# Fitting a nanobody to a SET domain methyltransferase

How does a binder cover a surface that is partly oily and partly charged? At this site, strands bearing mostly hydrophobic side chains lie beside loops rich in polar groups. Burying hydrophobic surface is favorable, but a buried polar group needs a partner to replace the water it loses.

The target is a SET domain-containing protein-lysine N-methyltransferase from Saprospirales, possibly just one domain of it, and the binder is a 112-residue nanobody. All structures and binding outcomes here come from computation, and none has been measured.

Target sequence: MQHIPGLYIADSTGRGRGVFTAQELNKGDLIEICPVIMIPAQQLALIDQTVLYDYYFLWPGDEGLSCIALGYGSIYNHAENPNAAITFDLTSDTIMVLATNDITAGQEIFVNYQGEVENPPELWFDVK

Starting nanobody: EVQLVESGGGLVQAGGSLRLSCVASGIDVSTSFLAWYRQPPGNERDWVATIPLGGAVYADSVKGRFTVSRDNAKNTLYLQMNSLEPEDTATYYCWDQSNRIWGQGTLVTVSS

Modelled complex:
Amino acid sequence: MQHIPGLYIADSTGRGRGVFTAQELNKGDLIEICPVIMIPAQQLALIDQTVLYDYYFLWPGDEGLSCIALGYGSIYNHAENPNAAITFDLTSDTIMVLATNDITAGQEIFVNYQGEVENPPELWFDVK
Amino acid sequence: EVQLVESGGGLVQAGGSLRLSCVASGIDVSTSFLAWYRQPPGNERDWVATIPLGGAVYADSVKGRFTVSRDNAKNTLYLQMNSLEPEDTATYYCWDQSNRIWGQGTLVTVSS
Repeated sequence: MQHIPGLYIADSTGRGRGVFTAQELNKGDLIEICPVIMIPAQQLALIDQTVLYDYYFLWPGDEGLSCIALGYGSIYNHAENPNAAITFDLTSDTIMVLATNDITAGQEIFVNYQGEVENPPELWFDVK
Repeated sequence: EVQLVESGGGLVQAGGSLRLSCVASGIDVSTSFLAWYRQPPGNERDWVATIPLGGAVYADSVKGRFTVSRDNAKNTLYLQMNSLEPEDTATYYCWDQSNRIWGQGTLVTVSS
């Protein structure tokens, strides 16, 4: 599953386009796993001169990387009272969108940064 | 038909550890988006952790104490619970997000 069924784009009053859900979502539901296009630090000034200025994310770490999230990933609106979180997975170069609240069908999904995926690999895998 | 069967619950002293299992049938744990929830007595079901294919995300109340893992050969999801507190007392449920199916739950009681 790359994203839940029923994600759609609609007008977000005062925010241009937004991503909405046609399904009810539980807190903790995974909404989308977005692959990213990495932007090296030295290219960002060029990107800033394009429409992509409004869509890129700062990538965690000290290399100055940024990214564009594929799927709906760069289209979600950010809010101070979000109902979802963005988590960066540095091992697979993806952004995960996860519900932080129950979300009623027909509501817009608003995100904020959540940080990196926790857990070193050895904590997550049973040894054979 | 999709089924999830939790086990491993029981009575444990505060500070102790338990490992819960969720054995799945009708789905493949290695390609499924699975989660753990818990329902404290007299309260609503609450989210514990979600395990996507690459890593897991945890509720703040359990970060650093609980770990989710998979055993694909046994088609089983695990929840390792360490440093248990009385507030962790709940029935723990496995959730298959794609099919929207709950397991029957396993009771964990943490005594002070």

Residues are numbered sequentially along each chain, without an antibody numbering scheme. Swaps are always in the binder, and each variant is compared with the template, the best design so far.

## 1. Is G55V/Q97N predicted to retain less affinity than the template?

Yes, much less. In the template, G55 in CDR2 only grazes target D89 and V117, while Q97 in CDR3 rests on target D29 and L30 and hydrogen bonds to the L30 backbone. The swaps add bulk at one position and shorten the other. The variant has no reliable pose, so contacts cannot show which matters.

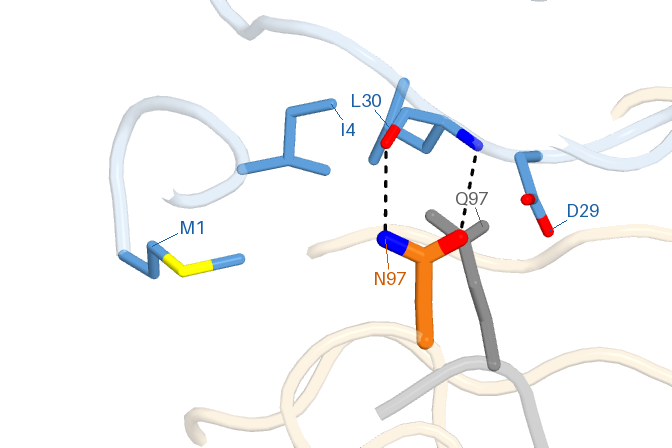
Q97N beside target D29 and L30, with the old side chain gray, the new one orange and target residues blue. In every panel, a dashed line is a polar contact in that particular model; only those that persist from model to model count as bonds in the text.

## 2. With T50D/R100F, would the binder be expected to hold on more firmly?

No, far less firmly, and no convincing pose emerges. T50 in CDR2 hydrogen bonds to the backbone of target G28 and touches target L98, while R100 in CDR3 forms a salt bridge with target D29. Aspartate would put charge beside a leucine, and phenylalanine cannot pair with an acid. Either could be costly.

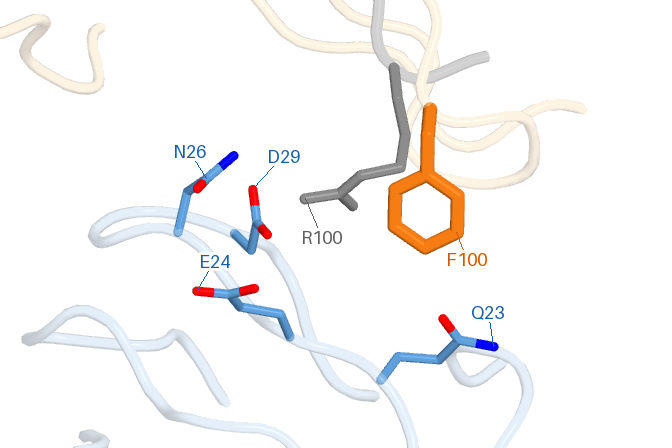
R100F with target E24, N26 and D29.

## 3. How should F33I/G54S rank against the template in predicted binding?

Above it. In CDR1, F33 lies against target M1, L30 and I33, whereas the smaller isoleucine keeps only L30. In CDR2, serine turns glycine's faint contact with target D89 into a hydrogen bond. The pose shifts, and framework K63 gains a salt bridge with target E116. The new polar contacts may outweigh the lost packing, though neither swap is tested alone. This variant becomes the template.

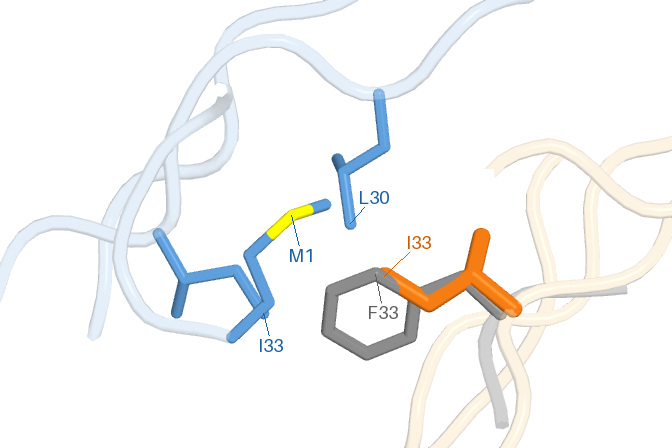
F33I with target M1, L30 and I33.

## 4. How does P52A/Q97N change predicted affinity?

It probably lowers it. P52 in CDR2 sits against target M96, but alanine only brushes that area. N97 keeps glutamine's contacts with target L30 while giving up D29. As the pose shifts, binder V57 leaves target L98, and the salt bridges from binder D46 and K63 to target K27 and E116 disappear. Looser CDR2 packing may contribute.

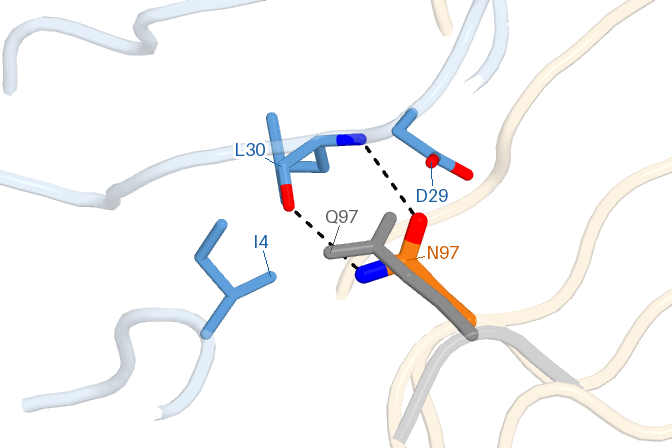
Q97N near target D29 and L30, with the old binder laid onto the new pose.

## 5. Does T50E/L53F retain less predicted affinity than the template?

Yes, far less, with no dependable pose. L53 in CDR2 hardly reaches target M1, so it has little contact to lose. Glutamate, like aspartate earlier, replaces the small, neutral T50 with a charge between target G28 and L98. That is a plausible cause, although the added ring could also interfere.

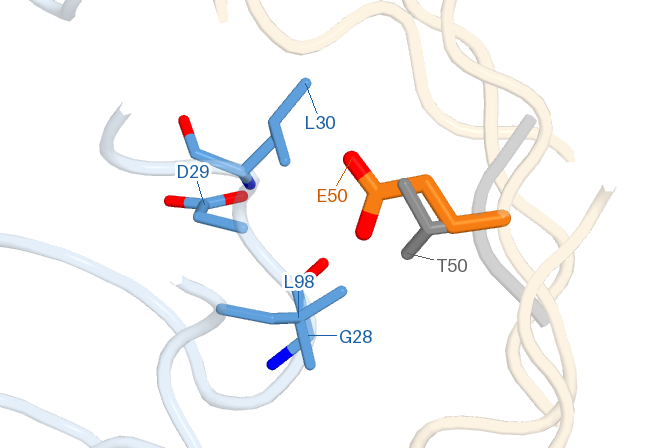
T50E laid onto the earlier pose, with target G28, D29 and L98.

## 6. Would I33F/Q97N give a firmer hold in the model?

No, a weaker one. The restored phenylalanine touches target Q2 and I33 as well as L30, and N97 again keeps L30 but leaves D29. The pose shifts and loses the salt bridges to target K27 and E116. Wider contact at binder position 33 does not ensure a better overall fit.

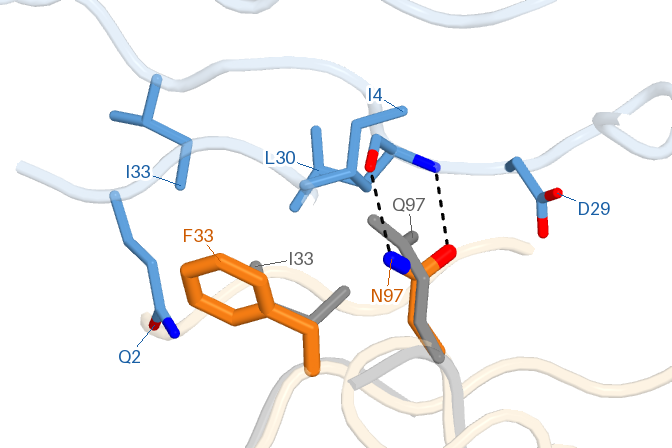
I33F/Q97N with target Q2, D29, L30 and I33, the old binder laid onto the new pose.

## 7. Where does T50Y/V57L rank against the template in predicted binding?

Far below it. Binder T50 and V57, both in CDR2, share target L98, and both swaps add bulk. Crowding could displace the hydrogen bond to target G28, but the model finds no trustworthy pose in which to check this.

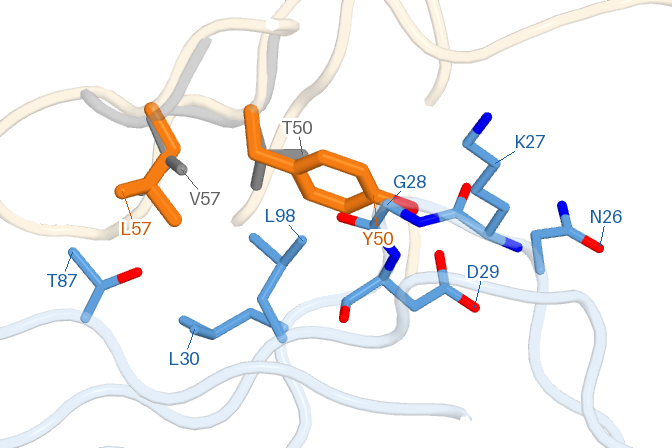
T50Y/V57L laid onto the earlier pose, with target G28, L30 and L98.

## 8. What is T50P/V57L expected to do to affinity?

It probably lowers it sharply. Proline still touches target L98 but has no hydroxyl, and the hydrogen bond to target G28 is gone. L57 moves from target L98 to M96. Binder P52 gains target L30 and binder R100 bonds to target N26, while binder I33 loses L30 and the E116 salt bridge breaks. The results at position 50 suggest that threonine's small size and hydroxyl both matter.

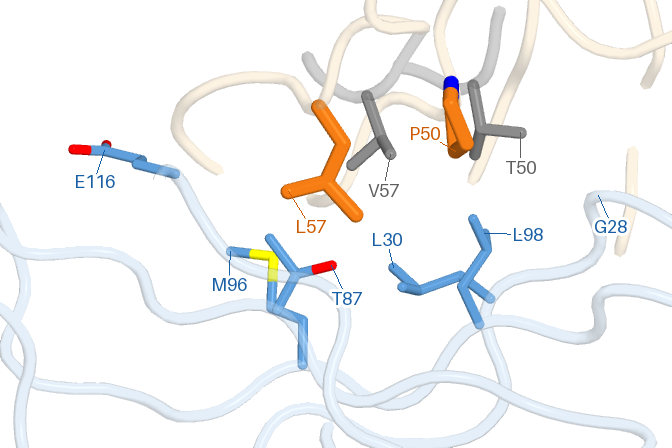
T50P/V57L with target G28, M96 and L98.

## 9. Is V57F/Q97N predicted to keep less affinity than the template?

No, it holds more. Valine touches only target L98, whereas phenylalanine spreads across T87, M96 and L98 on the target's strands. N97 keeps its hydrogen bond to the target L30 backbone, and framework Y37 gains target N26.

The salt bridges to target K27 and E116 vanish here too, so they appear dispensable. Because Q97N also occurs in weaker variants, the ring on this largely hydrophobic patch is the likelier source of the gain, though it is not tested alone. Both swaps enter the template.

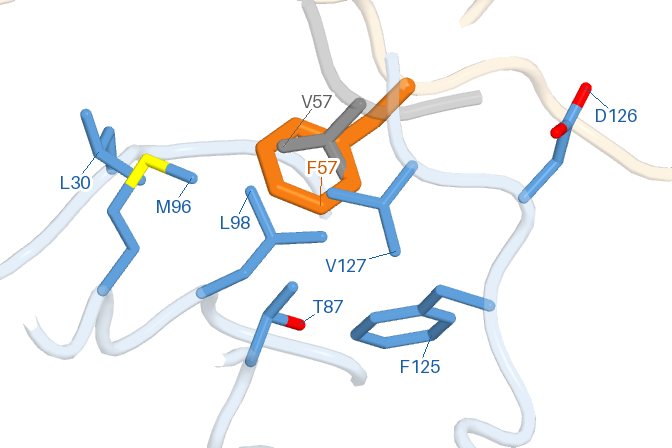
V57F with target T87, M96 and L98.

## 10. With P52A/R100N, would the modelled grip be firmer?

No, much weaker, and the pose is uncertain. Alanine trims the proline that rests on target M96. Template R100 both pairs with target D29 and hydrogen bonds to the backbone of target E24. Short, neutral asparagine is unlikely to do the same.

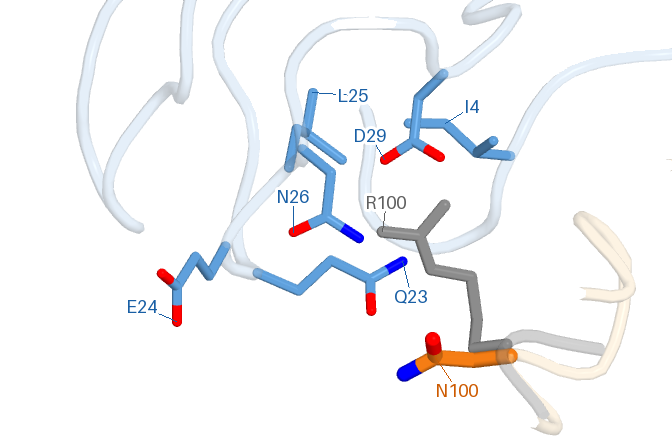
R100N laid onto the earlier pose, with target E24 and D29.

## 11. How should L53I/R100Y be ranked against the template for expected binding?

Well below it, with no reliable pose. L53 has no persistent target contact in this template, so suspicion falls mainly on the loss of R100. Tyrosine can donate a hydrogen bond but offers target D29 no positive charge.

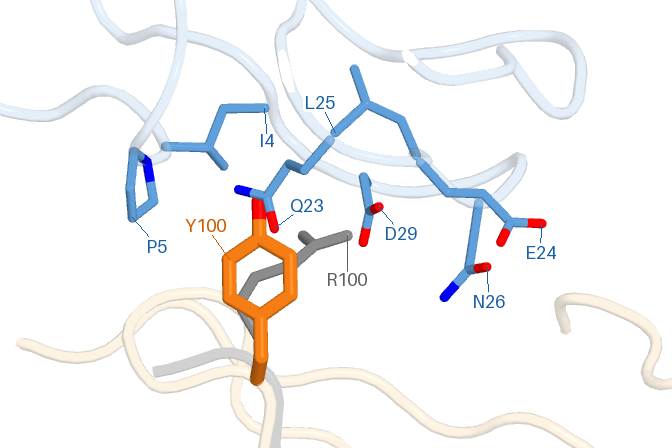
R100Y laid onto the earlier pose, with target E24 and D29.

## 12. How does I33F/S98T alter computed affinity?

It probably lowers it greatly, and no pose is convincing. Binder I33 rests on target L30, while S98 in CDR3 only skims target P5. Phenylalanine again accompanies a decline, but the starting design accommodates it, and these contacts do not explain so large a drop.

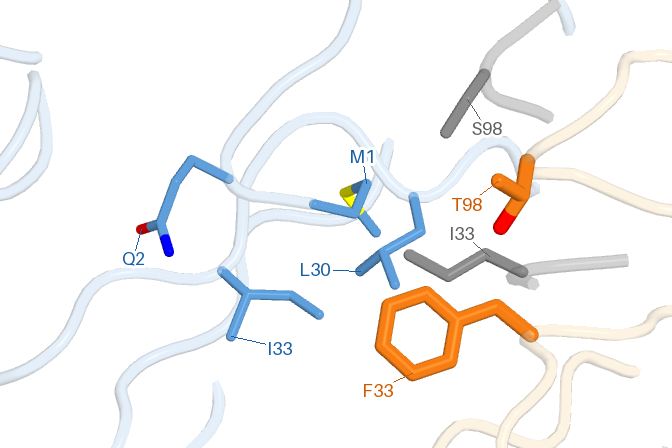
I33F/S98T with target M1, Q2, L30 and I33.

## 13. Does I33L/L53Y retain less affinity in the model?

Yes, much less. Leucine moves the branch point of the side chain touching target L30, and tyrosine enlarges a residue with no lasting contact. Shape may matter more than hydrophobicity here, but without a settled pose the cause remains open.

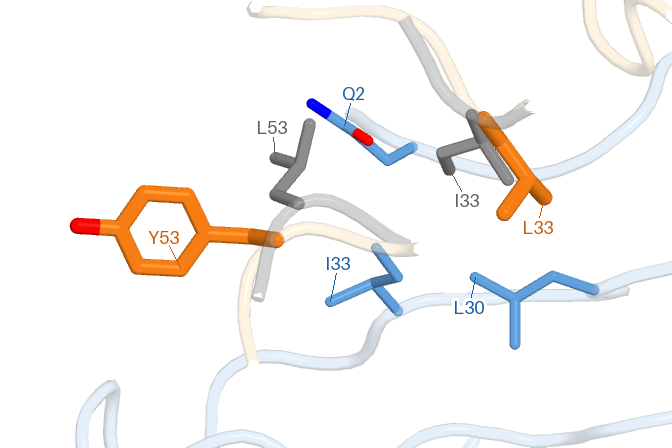
I33L/L53Y laid onto the earlier pose, with target Q2, L30 and I33.

## 14. Would A56N/N97H be expected to tighten the hold?

No, it loosens it greatly, and the binder adopts a different pose. A56 in CDR2 has no regular contact, while N56 bonds through its backbone to target D89. Histidine still touches target L30 but loses the hydrogen bond to its backbone. Glutamine and asparagine can both make that bond, suggesting that an amide suits position 97.

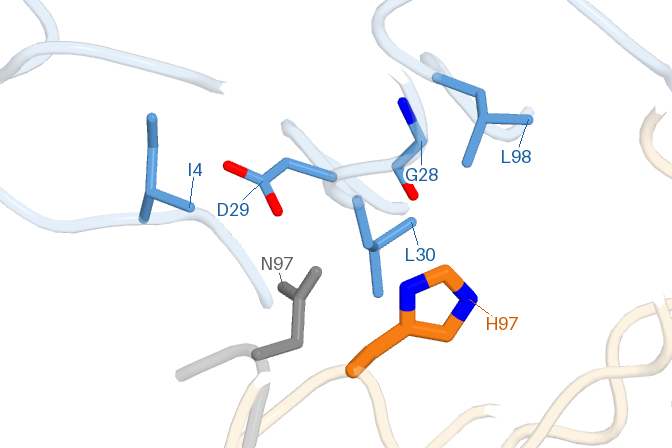
N97H with target G28, D29 and L30.

## 15. Where does S32A/P52A/G55V stand against the template in predicted binding?

Above it. Position 32 in CDR1 makes no sustained contact before or after. A52 reaches target L30 as well as the M96 that proline touches, and V55 settles on target D89 and M96, where glycine has no stable contact. Binder L53 now lies against target I33 and M96, while binder S54 gives up its hydrogen bond to D89.

CDR2 seems to gain by closing around the methionine. P52A and G55V each appear in weaker variants earlier, so their value may depend on each other or on F57. All three swaps are carried forward.

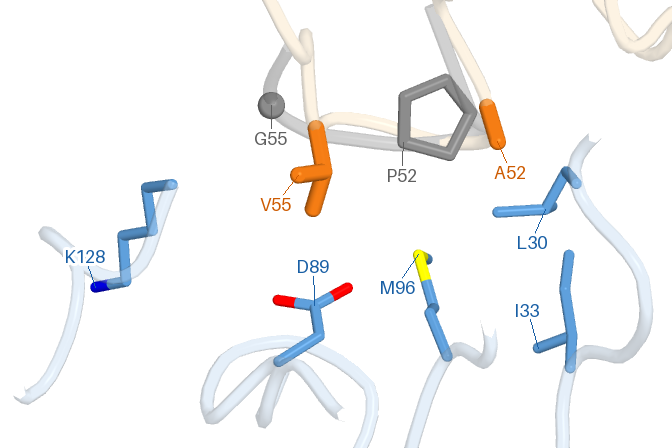
P52A/G55V with target L30, I33, D89 and M96.

## 16. How does L53F/F57I/R100K affect predicted affinity?

It probably lowers it steeply. In a shifted pose, F53 trades target I33 and M96 for D89. I57 keeps target T87 and M96 and adds A85, but loses L30 and L98. K100 is positive yet makes no lasting contact, so charge alone may not replace arginine's reach and hydrogen bonding. Binder Y37 also leaves target N26 and K27. New contacts, including binder D46 with target K27, do not compensate.

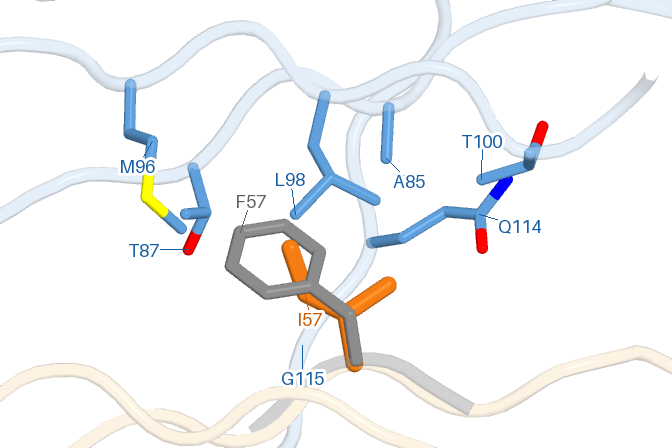
F57I with target A85, T87, M96 and L98, the old binder laid onto the new pose.

## 17. Is S54G/R100N expected to retain less affinity than the template?

Yes, far less. Serine only grazes target D89 and T91, and glycine actually gains a backbone hydrogen bond to D89. N100, however, loses target E24 and D29. The pose shifts, and binder Y37 and T50 lose their bonds to the target K27 and G28 backbone. Despite added CDR2 packing and the D46 salt bridge, this looks like a binder slipping off the target's loop.

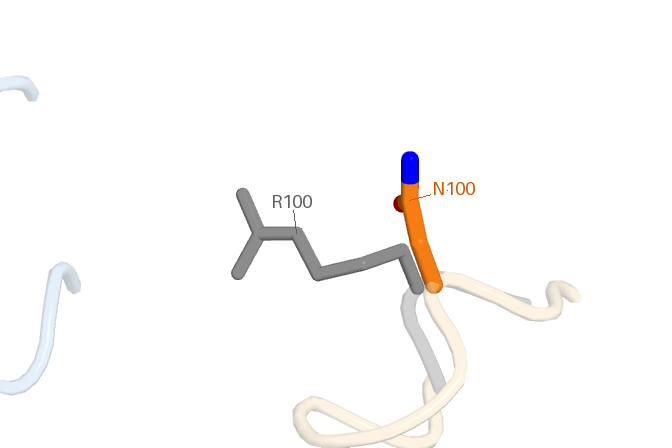
R100N, with the old binder laid onto the new pose and no target residue close enough to draw.

## 18. With S54D/W95G, would the predicted hold be firmer?

No, far weaker. D54 reaches further than serine and hydrogen bonds to target T91, but brings its negative charge close to target D89. Glycine removes the hydrogen bond from W95 in CDR3 to target D29. In the shifted pose, binder N97 bonds to D29 in place of the L30 backbone, and binder A52 leaves L30. Repulsion and the missing indole may both contribute.

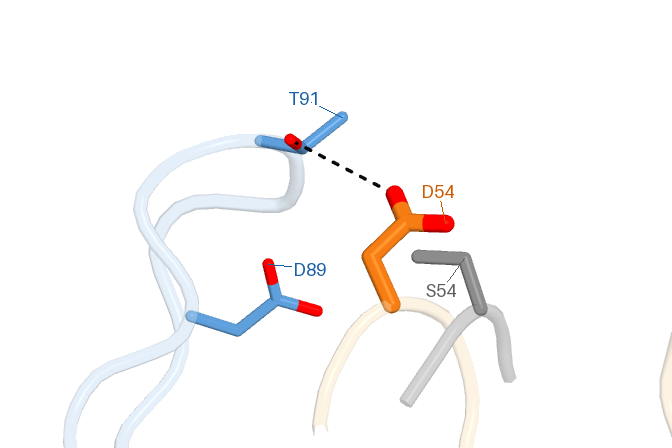
S54D with target D89 and T91.

## 19. How should F57V/R100I rank against the template in modelled binding?

Far below it, with no credible pose. Valine removes the ring covering target L30, T87, M96 and L98, and isoleucine cannot replace arginine's bonds to target E24 and D29. Earlier templates tolerate valine, so losing arginine may be the larger cost.

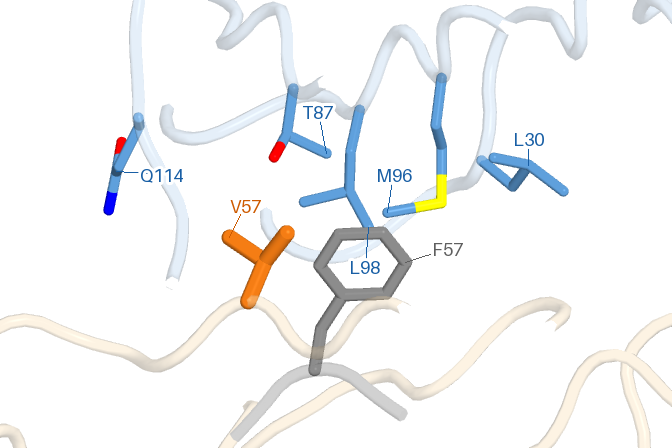
F57V with target L30, T87, M96 and L98.

## What this target asks of a binder

The best design is variant 15, which carries S32A/F33I/P52A/G54S/G55V/V57F/Q97N relative to the start. It is predicted to bind far better than the starting nanobody, and its interface is modelled with confidence.

Final nanobody: EVQLVESGGGLVQAGGSLRLSCVASGIDVSTAILAWYRQPPGNERDWVATIALSVAFYADSVKGRFTVSRDNAKNTLYLQMNSLEPEDTATYYCWDNSNRIWGQGTLVTVSS

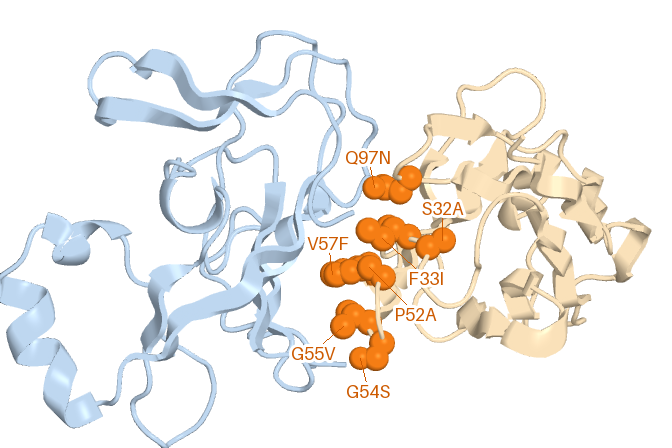
The final complex, with the target pale blue, the binder pale orange and side chains that differ from the start as orange spheres.

On the target's strands and neighboring L30, the predictions favor closely fitted hydrophobic side chains. Binder F57 spans target L30, T87, M96 and L98, while binder A52, L53 and V55 gather around M96. The compact binder I33 adds to the cover on L30.

Along the target loop from E24 to L30, they favor well-placed polar partners. Binder R100 engages target D29 and the E24 backbone, and binder W95 also bonds to D29. Binder Y37, T50 and N97 bond to the backbone of target K27, G28 and L30, respectively, while framework W47 lies across target K27, G28 and L98.

The predictions argue against replacing R100, even with lysine, and against charge, bulk or proline at binder position 50. They also disfavor rings at binder positions 33 and 53, an acid beside target D89, and removal of W95. Salt bridges to target K27 and E116 appear optional. Because every variant combines swaps, these preferences are inferences, best supported at binder positions 50 and 100, where every replacement accompanies a large predicted loss.